# Designing a minibinder against a bacterial type 12 methyltransferase

The starting design was a 65-residue helical minibinder, set against a bacterial type 12 methyltransferase with its first and third helices at the interface. All structures and outcomes described here came from computational prediction and may not reflect real binding.

Target sequence: MPCDDDCPLCGGSSEAFFREGAREYLRCGTCALTFVPARGHSDPARERERYAKHRNEPEDAGYRAFLDRLLVPLCAKLTAGAAGLDYGCGPGPTASRMLAQRGFPTRDYDPYFAPDADALRRTYGFIVCTEVLEHLRRPAEDLACLDALLAPGGWLGAMTGVLEDDAAFPGWWYRNDFTHIAFYRPETLDWVARRFGWSLERPSRDAALFLKPLSRIMS

Starting binder sequence: SEEYFKILQRLIDSVQQFEDYGSLEEEDRQELERIKQLLRENPNDPEIWQKLNEEFMEVQKEYLQ

The two are predicted to dock like this:
Amino acid sequence: MPCDDDCPLCGGSSEAFFREGAREYLRCGTCALTFVPARGHSDPARERERYAKHRNEPEDAGYRAFLDRLLVPLCAKLTAGAAGLDYGCGPGPTASRMLAQRGFPTRDYDPYFAPDADALRRTYGFIVCTEVLEHLRRPAEDLACLDALLAPGGWLGAMTGVLEDDAAFPGWWYRNDFTHIAFYRPETLDWVARRFGWSLERPSRDAALFLKPLSRIMS
Amino acid sequence: SEEYFKILQRLIDSVQQFEDYGSLEEEDRQELERIKQLLRENPNDPEIWQKLNEEFMEVQKEYLQ
């Protein structure tokens, strides 16, 4: 299957990186994304059933603390009352509720659990994308969509597990979730920032803040 | 020694990251804390690390099917 081996993020050539049983992981030589080729992806219906069982309860203090590794530093960047989008919010929209409680009105979007097409016809002062990147079959398309939705000067906050040391990958629990098909390295996040002209800050290992620059229309 | 330290630290970090993933039942969170404590207490015993990793894998199965 020759086209399955191309990097789904940058289109670059990839090579074998790791294998366990039938599950293959490729490494992109250009952007360093580690990914499961399309031949190894699960059936979408099985994935939706898994997502529906996700226990992201709004009252779960541990999960709220986890999200705050992104949300606290994100909110520090935002102007008062900035309006945003929770992209890929899932069945329990905990992040948008936390943001709204902090004065940042946030719309929810998810293709399965909140398929509000009007949410994708606006621009936002910020977007959060938590526990989404690792699931994307076509991350280049989703990231291009996010760029179009983000207002100039806006912030994209993303959370995903980051692979900092390749030697950790074989024993890394993050690959044991069958819905995780894309694994980002620090270099990969840098590549994303360069691709879209965003600047990047990393407030913690698994949290990234991207800033879309102000429009040159000011010239 | 340095290699042992790196292997041990990777395992401790992996358990911590899974715990931080959220939505754990309290009993499971306490089990992960116990595993991390035992890893730190046994910095030169890879057989103990293997056993503790197997216990970590059992917790994972409850969440990562």

Binder Ser14, Gln17, Phe18 and Tyr21 in helix 1, with Phe56, Gln60 and Leu64 in helix 3, surrounded target Trp173. Binder Arg10 and Asp20 formed salt bridges with target Asp165 and Arg69, respectively. Each new design was made from the best one so far, called the baseline.

## 1. p.Phe18His

Next to the baseline, the p.Phe18His design was predicted to bind far worse. Binder Phe18, in helix 1, had packed against target Trp173, whereas the mutant could not be placed reliably on the target. Histidine is smaller and more polar, and probably made a poorer partner for the tryptophan ring.

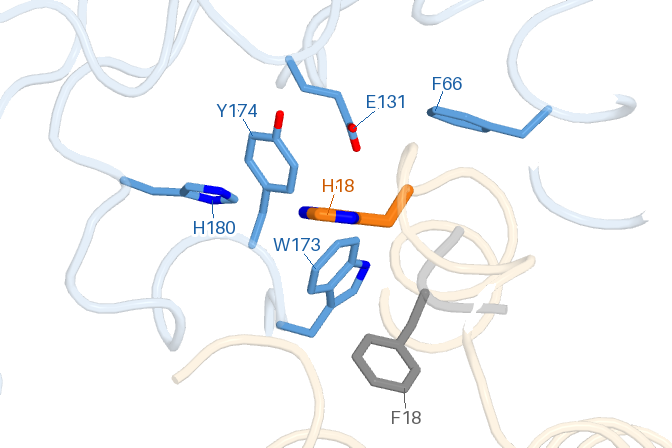
The p.Phe18His mutation overlaid on the baseline pose near target Phe66, Trp173 and Tyr174, with the old side chain gray, the new one orange and target residues blue. Here and below, any dashes link polar atoms that lie close in one sampled model; only those that persist from model to model count as bonds in the text.

## 2. p.Arg10Lys and p.Asp20Glu

The design combining p.Arg10Lys and p.Asp20Glu was compared with the baseline, and its predicted binding was weaker. In helix 1, binder Arg10 had paired with target Asp165 and rested against Ala167 and Ala168, while binder Asp20 had paired with target Arg69. Both charges were preserved, yet no dependable pose emerged. Side-chain shape may have mattered, though the two effects could not be separated.

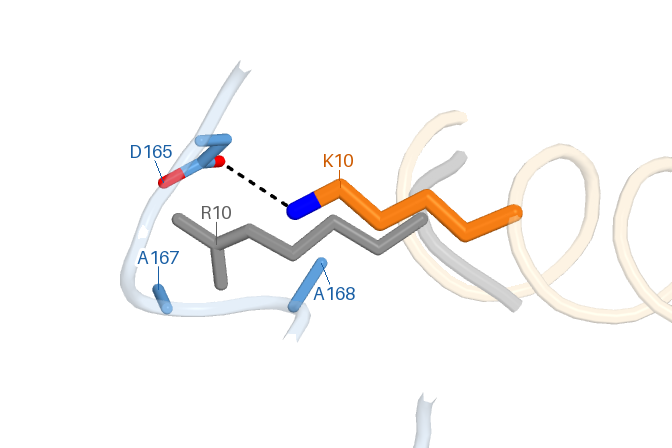
The p.Arg10Lys mutation beside target Asp165, Ala167 and Ala168.

## 3. p.Ser14Asn

The p.Ser14Asn design was expected to bind far more strongly than the baseline. Binder Ser14 had offered only a hydrogen bond from its backbone to target Trp173. Asn14 hydrogen-bonded to the backbone of target Gly171 and Trp173 and packed against Trp172 and Trp173, its longer amide side chain apparently reaching groups that serine could not.

Elsewhere, binder Tyr21 gained a hydrogen bond to target Glu131, and the backbone of binder Leu64 gained one to target Arg50. Binder Gln17 lost its packing against both tryptophans and its bond to Trp173. This design became the baseline.

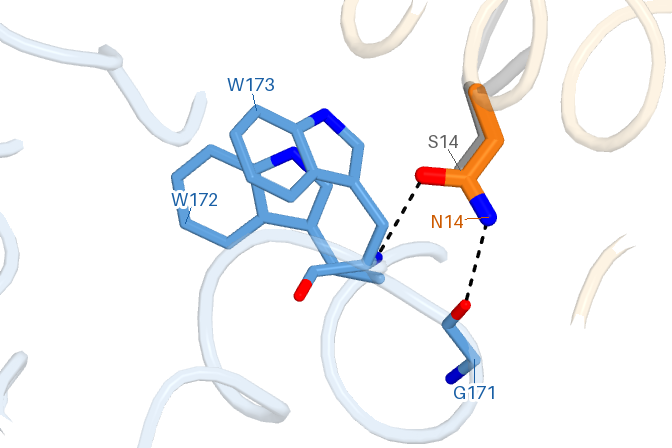
The p.Ser14Asn mutation beside target Gly171, Trp172 and Trp173.

## 4. p.Phe18Ile

Introduced into the baseline, p.Phe18Ile produced a large loss in predicted binding. Binder Phe18 had lain against target Trp173, and its replacement left the binder's placement uncertain. Together with the histidine result, this suggested that the site needed phenylalanine's broad, flat, nonpolar face, and that hydrophobicity alone was insufficient.

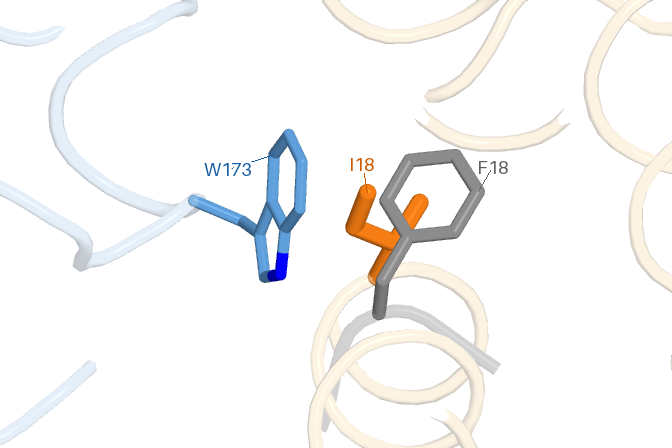
The p.Phe18Ile mutation beside target Trp173.

## 5. p.Arg10Phe and p.Gln60Arg

The predicted effect of p.Arg10Phe with p.Gln60Arg was much weaker binding. Phenylalanine could not replace binder Arg10's salt bridge to target Asp165. In helix 3, binder Gln60 had packed against target Trp173 and hydrogen-bonded to Asn176, a spot where arginine might have been too long. No reliable complex was obtained, and either mutation could have been responsible.

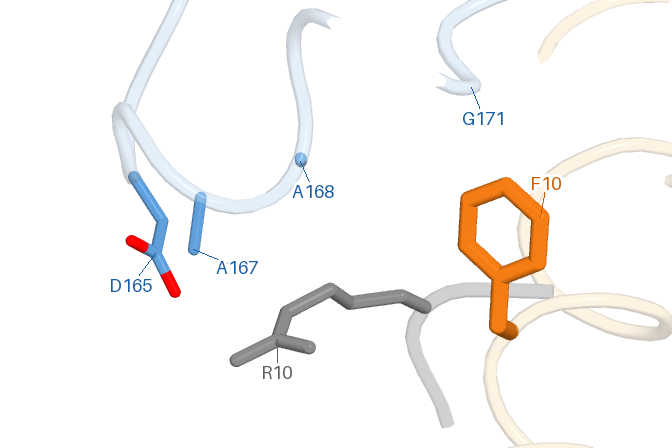
The p.Arg10Phe mutation near target Asp165, Ala167, Ala168 and Gly171.

## 6. p.Arg10Lys and p.Gln60Arg

Relative to the baseline, the design carrying p.Arg10Lys and p.Gln60Arg was predicted to bind far worse. Lysine kept a positive charge available for target Asp165, but the pose was again unresolved. That cast suspicion on binder Arg60 without isolating it, since Lys10 had also appeared in design 2, where predicted binding fell as well.

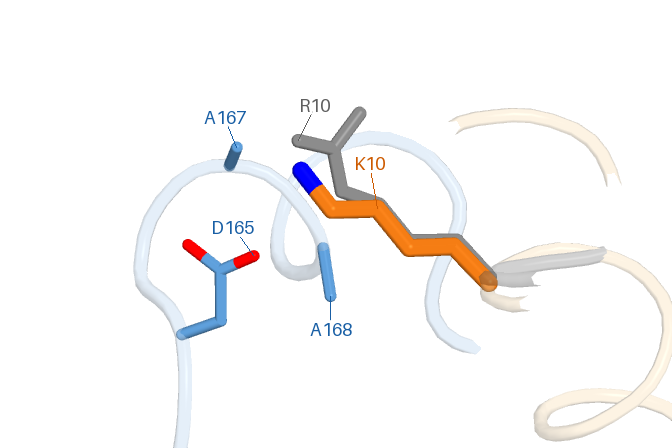
The p.Arg10Lys mutation overlaid on the baseline pose near target Asp165, Ala167 and Ala168.

## 7. p.Asp20His and p.Ser23Val

When p.Asp20His and p.Ser23Val were tested together against the baseline, computed binding was far inferior. Histidine removed the negative charge facing target Arg69. Valine removed the hydroxyl from binder Ser23, a loop residue that hydrogen-bonded to target Asp60 in this baseline. Either loss might explain why the design found no convincing position.

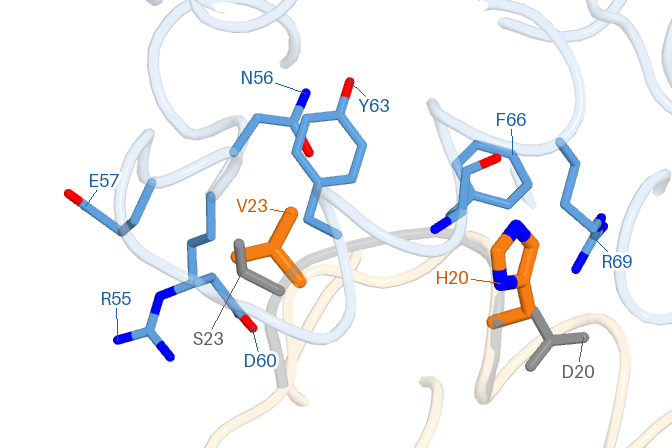
The p.Asp20His and p.Ser23Val mutations overlaid on the baseline pose near target Arg55, Asp60, Phe66 and Arg69.

## 8. p.Asn14Tyr

The p.Asn14Tyr design was expected to bind much less strongly than the baseline. Binder Asn14 had fitted against target Gly171, Trp172 and Trp173, while tyrosine gave no trustworthy arrangement. Its bulky ring probably could neither fit there nor reproduce the amide's hydrogen bonds to the target backbone.

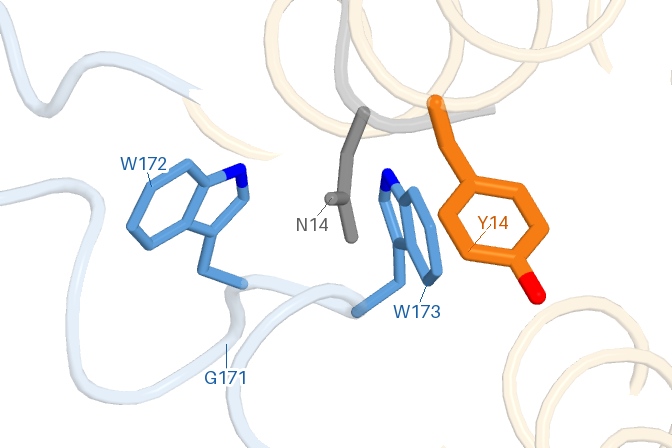
The p.Asn14Tyr mutation overlaid on the baseline pose near target Gly171, Trp172 and Trp173.

## 9. p.Glu25Gln and p.Leu64Tyr

Added to the baseline, p.Glu25Gln and p.Leu64Tyr produced a loss in predicted binding. Binder loop residue Glu25 had made no lasting contact, and glutamine only grazed target Arg55. At the end of helix 3, Tyr64 retained leucine's packing against target Trp173, Asn176 and Asp177 but lost the backbone hydrogen bond to Arg50. Binder Gln17 regained packing against target Trp173. The lost bond may have mattered, although neither mutation was tested alone.

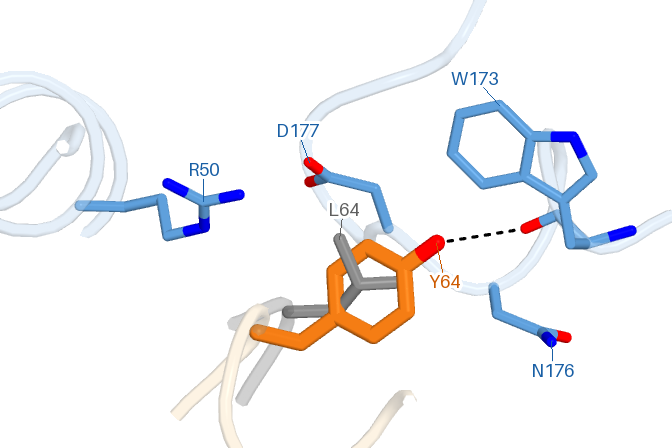
The p.Leu64Tyr mutation among target Arg50, Trp173, Asn176 and Asp177.

## 10. p.Gln60His

With p.Gln60His, modelled binding became much weaker. Binder His60 still packed against target Trp173 but lacked glutamine's hydrogen bond to Asn176. The binder shifted, and its Leu64 lost its backbone bond to target Arg50 and its packing against Trp173. Glutamine's flexible amide seemed to help hold helix 3 in place in a way that the rigid ring could not.

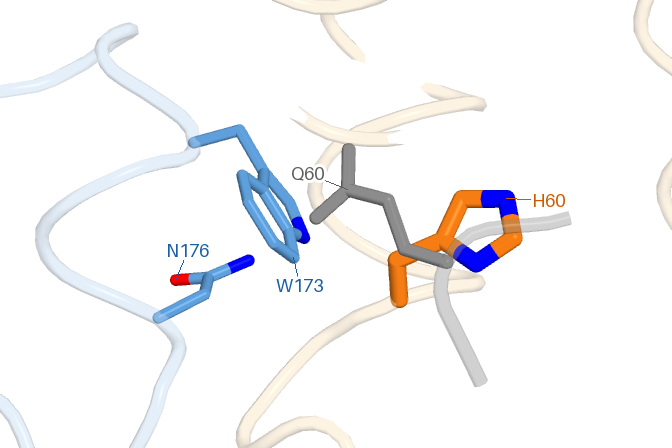
The p.Gln60His mutation beside target Trp173 and Asn176.

## 11. p.Gln17Glu and p.Asp20Glu

Next to the baseline, the design with p.Gln17Glu and p.Asp20Glu was predicted to bind better. Binder Gln17 had hydrogen-bonded only to target Trp172. Glu17 kept that bond, added a hydrogen bond and packing with Trp173, and formed a salt bridge with Arg205. Binder Glu20 preserved the salt bridge to target Arg69, exchanging aspartate's packing for a hydrogen bond from its own backbone.

Matching two acids to two target arginines plausibly helped, but the gain belonged to the pair. Both mutations were carried into the new baseline.

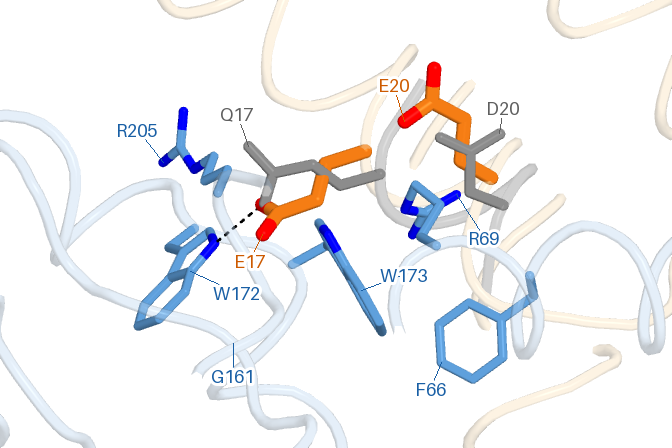
The p.Gln17Glu and p.Asp20Glu mutations near target Arg69, Trp172, Trp173 and Arg205.

## 12. p.Glu17Lys and p.Glu20Trp

Set against the baseline, p.Glu17Lys with p.Glu20Trp gave far poorer predicted binding. Lysine put a positive charge where binder Glu17 had paired with target Arg205, and tryptophan removed the acid that paired with target Arg69. No clear pose remained, consistent with a role for one or both salt bridges.

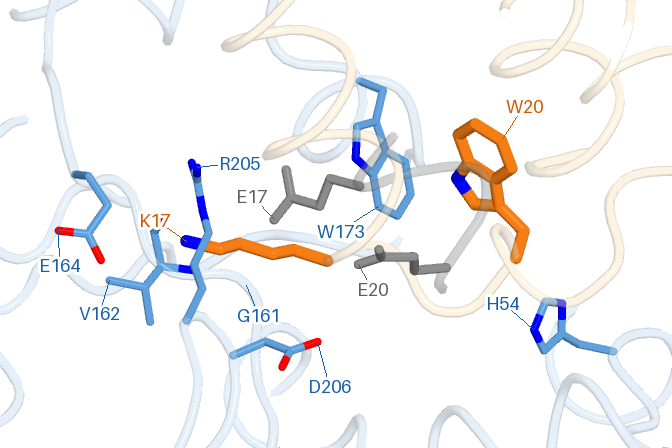
The p.Glu17Lys and p.Glu20Trp mutations overlaid on the baseline pose near target His54, Trp173, Arg205 and Asp206.

## 13. p.Gly22Met

The p.Gly22Met design was expected to bind about as strongly as the baseline. Binder Gly22, in the loop after helix 1, had only brushed target Tyr63 and Phe66, and methionine made no persistent contact. The added side chain apparently found nothing to grip, and the mutation was not kept.

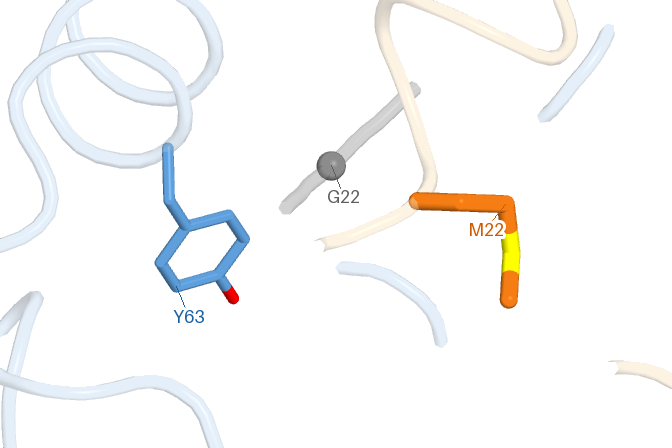
The p.Gly22Met mutation near target Tyr63.

## 14. p.Gln37Lys

Introduced into the baseline, p.Gln37Lys produced essentially no change in predicted binding. Binder position 37 lay in helix 2, away from the target, and neither residue made a stable contact. The new charge presumably had no partner across the interface, and the baseline stayed as it was.

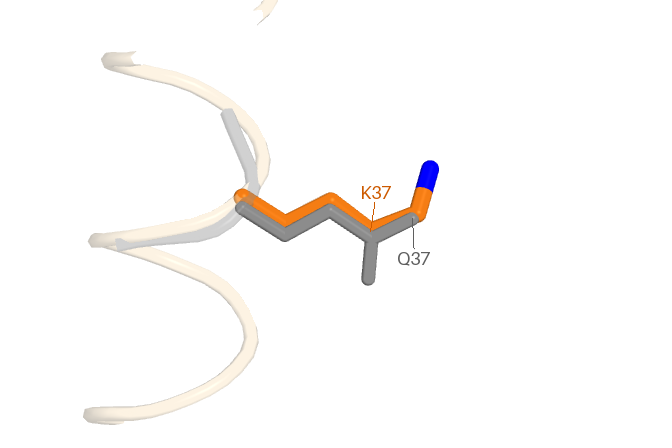
The p.Gln37Lys mutation, with no target residue close enough to be drawn.

## 15. p.Leu64Asp

The expected effect of p.Leu64Asp was a large drop in binding. Binder Asp64 formed a salt bridge with target Arg50, and binder Gln60 gained a hydrogen bond to the backbone of target Trp173. However, leucine's backbone bond to Arg50 and its packing against target Trp173, Asn176 and Asp177 disappeared, and the new acid sat close to Asp177. Lost packing and charge repulsion probably outweighed the new bonds.

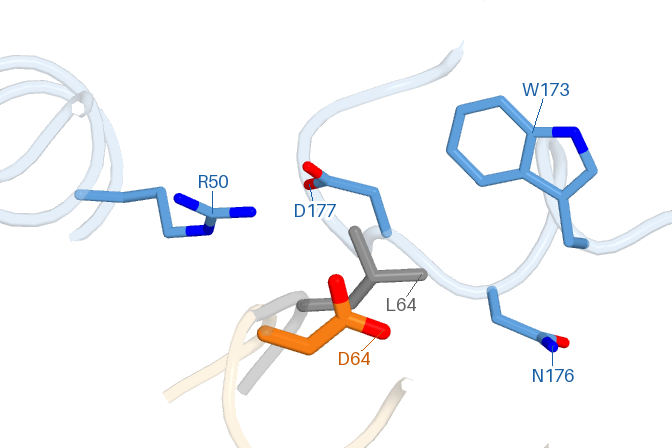
The p.Leu64Asp mutation among target Arg50, Trp173, Asn176 and Asp177.

## 16. p.Asn14Phe and p.Leu64Phe

Compared with the baseline, the design combining p.Asn14Phe and p.Leu64Phe was predicted to bind far worse and could not be positioned with confidence. Phenylalanine lacked the amide with which binder Asn14 had bonded to the target backbone, echoing design 8. It also added bulk where binder Leu64 had packed against target Trp173, but that contribution could not be judged separately.

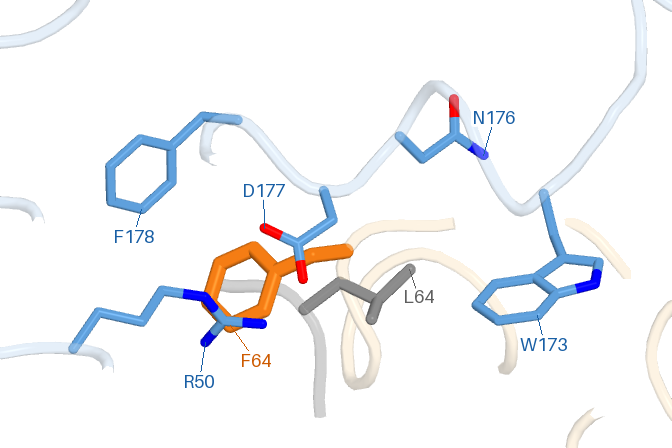
The p.Leu64Phe mutation overlaid on the baseline pose near target Arg50, Trp173, Asn176, Asp177 and Phe178.

## The final design

Design 11 was the best overall, carrying p.Ser14Asn, p.Gln17Glu and p.Asp20Glu. Its interface was modelled with confidence, and its predicted binding was far better than that of the starting design.

Final binder sequence: SEEYFKILQRLIDNVQEFEEYGSLEEEDRQELERIKQLLRENPNDPEIWQKLNEEFMEVQKEYLQ

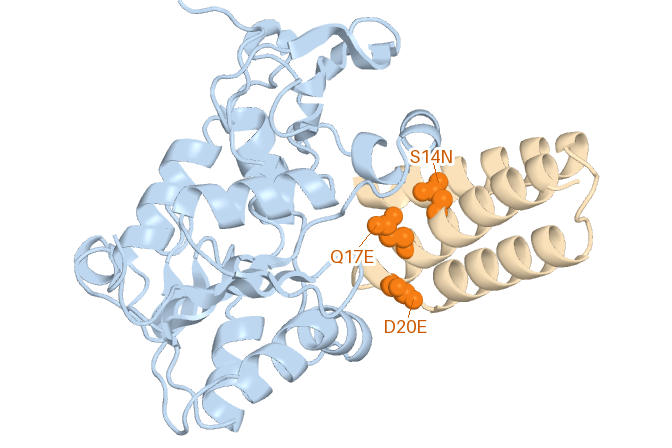
The whole final complex, with the target pale blue, the binder pale orange and the side chains that differ from the start shown as orange spheres.

## What this target wants from a binder

The predictions favored enclosing target Trp173 between two helices, using binder Phe18, Tyr21, Phe56 and Leu64, although Tyr21 and Phe56 were never varied. Within that cluster, they favored a compact amide at binder position 14 to bond with the target backbone, and glutamine at 60 to reach target Asn176.

Around it, they favored complementary polar groups: binder Arg10 opposite target Asp165, Glu17 opposite Arg205, Glu20 opposite Arg69 and Ser23 opposite Asp60. These preferences were less certain, because those positions were only ever changed in pairs.

The predictions argued against bulky rings at binder position 14, histidine or isoleucine at 18, histidine at 60 and an acid at 64. The mutations tried at positions 22 and 37, which made little or no contact, offered no expected benefit.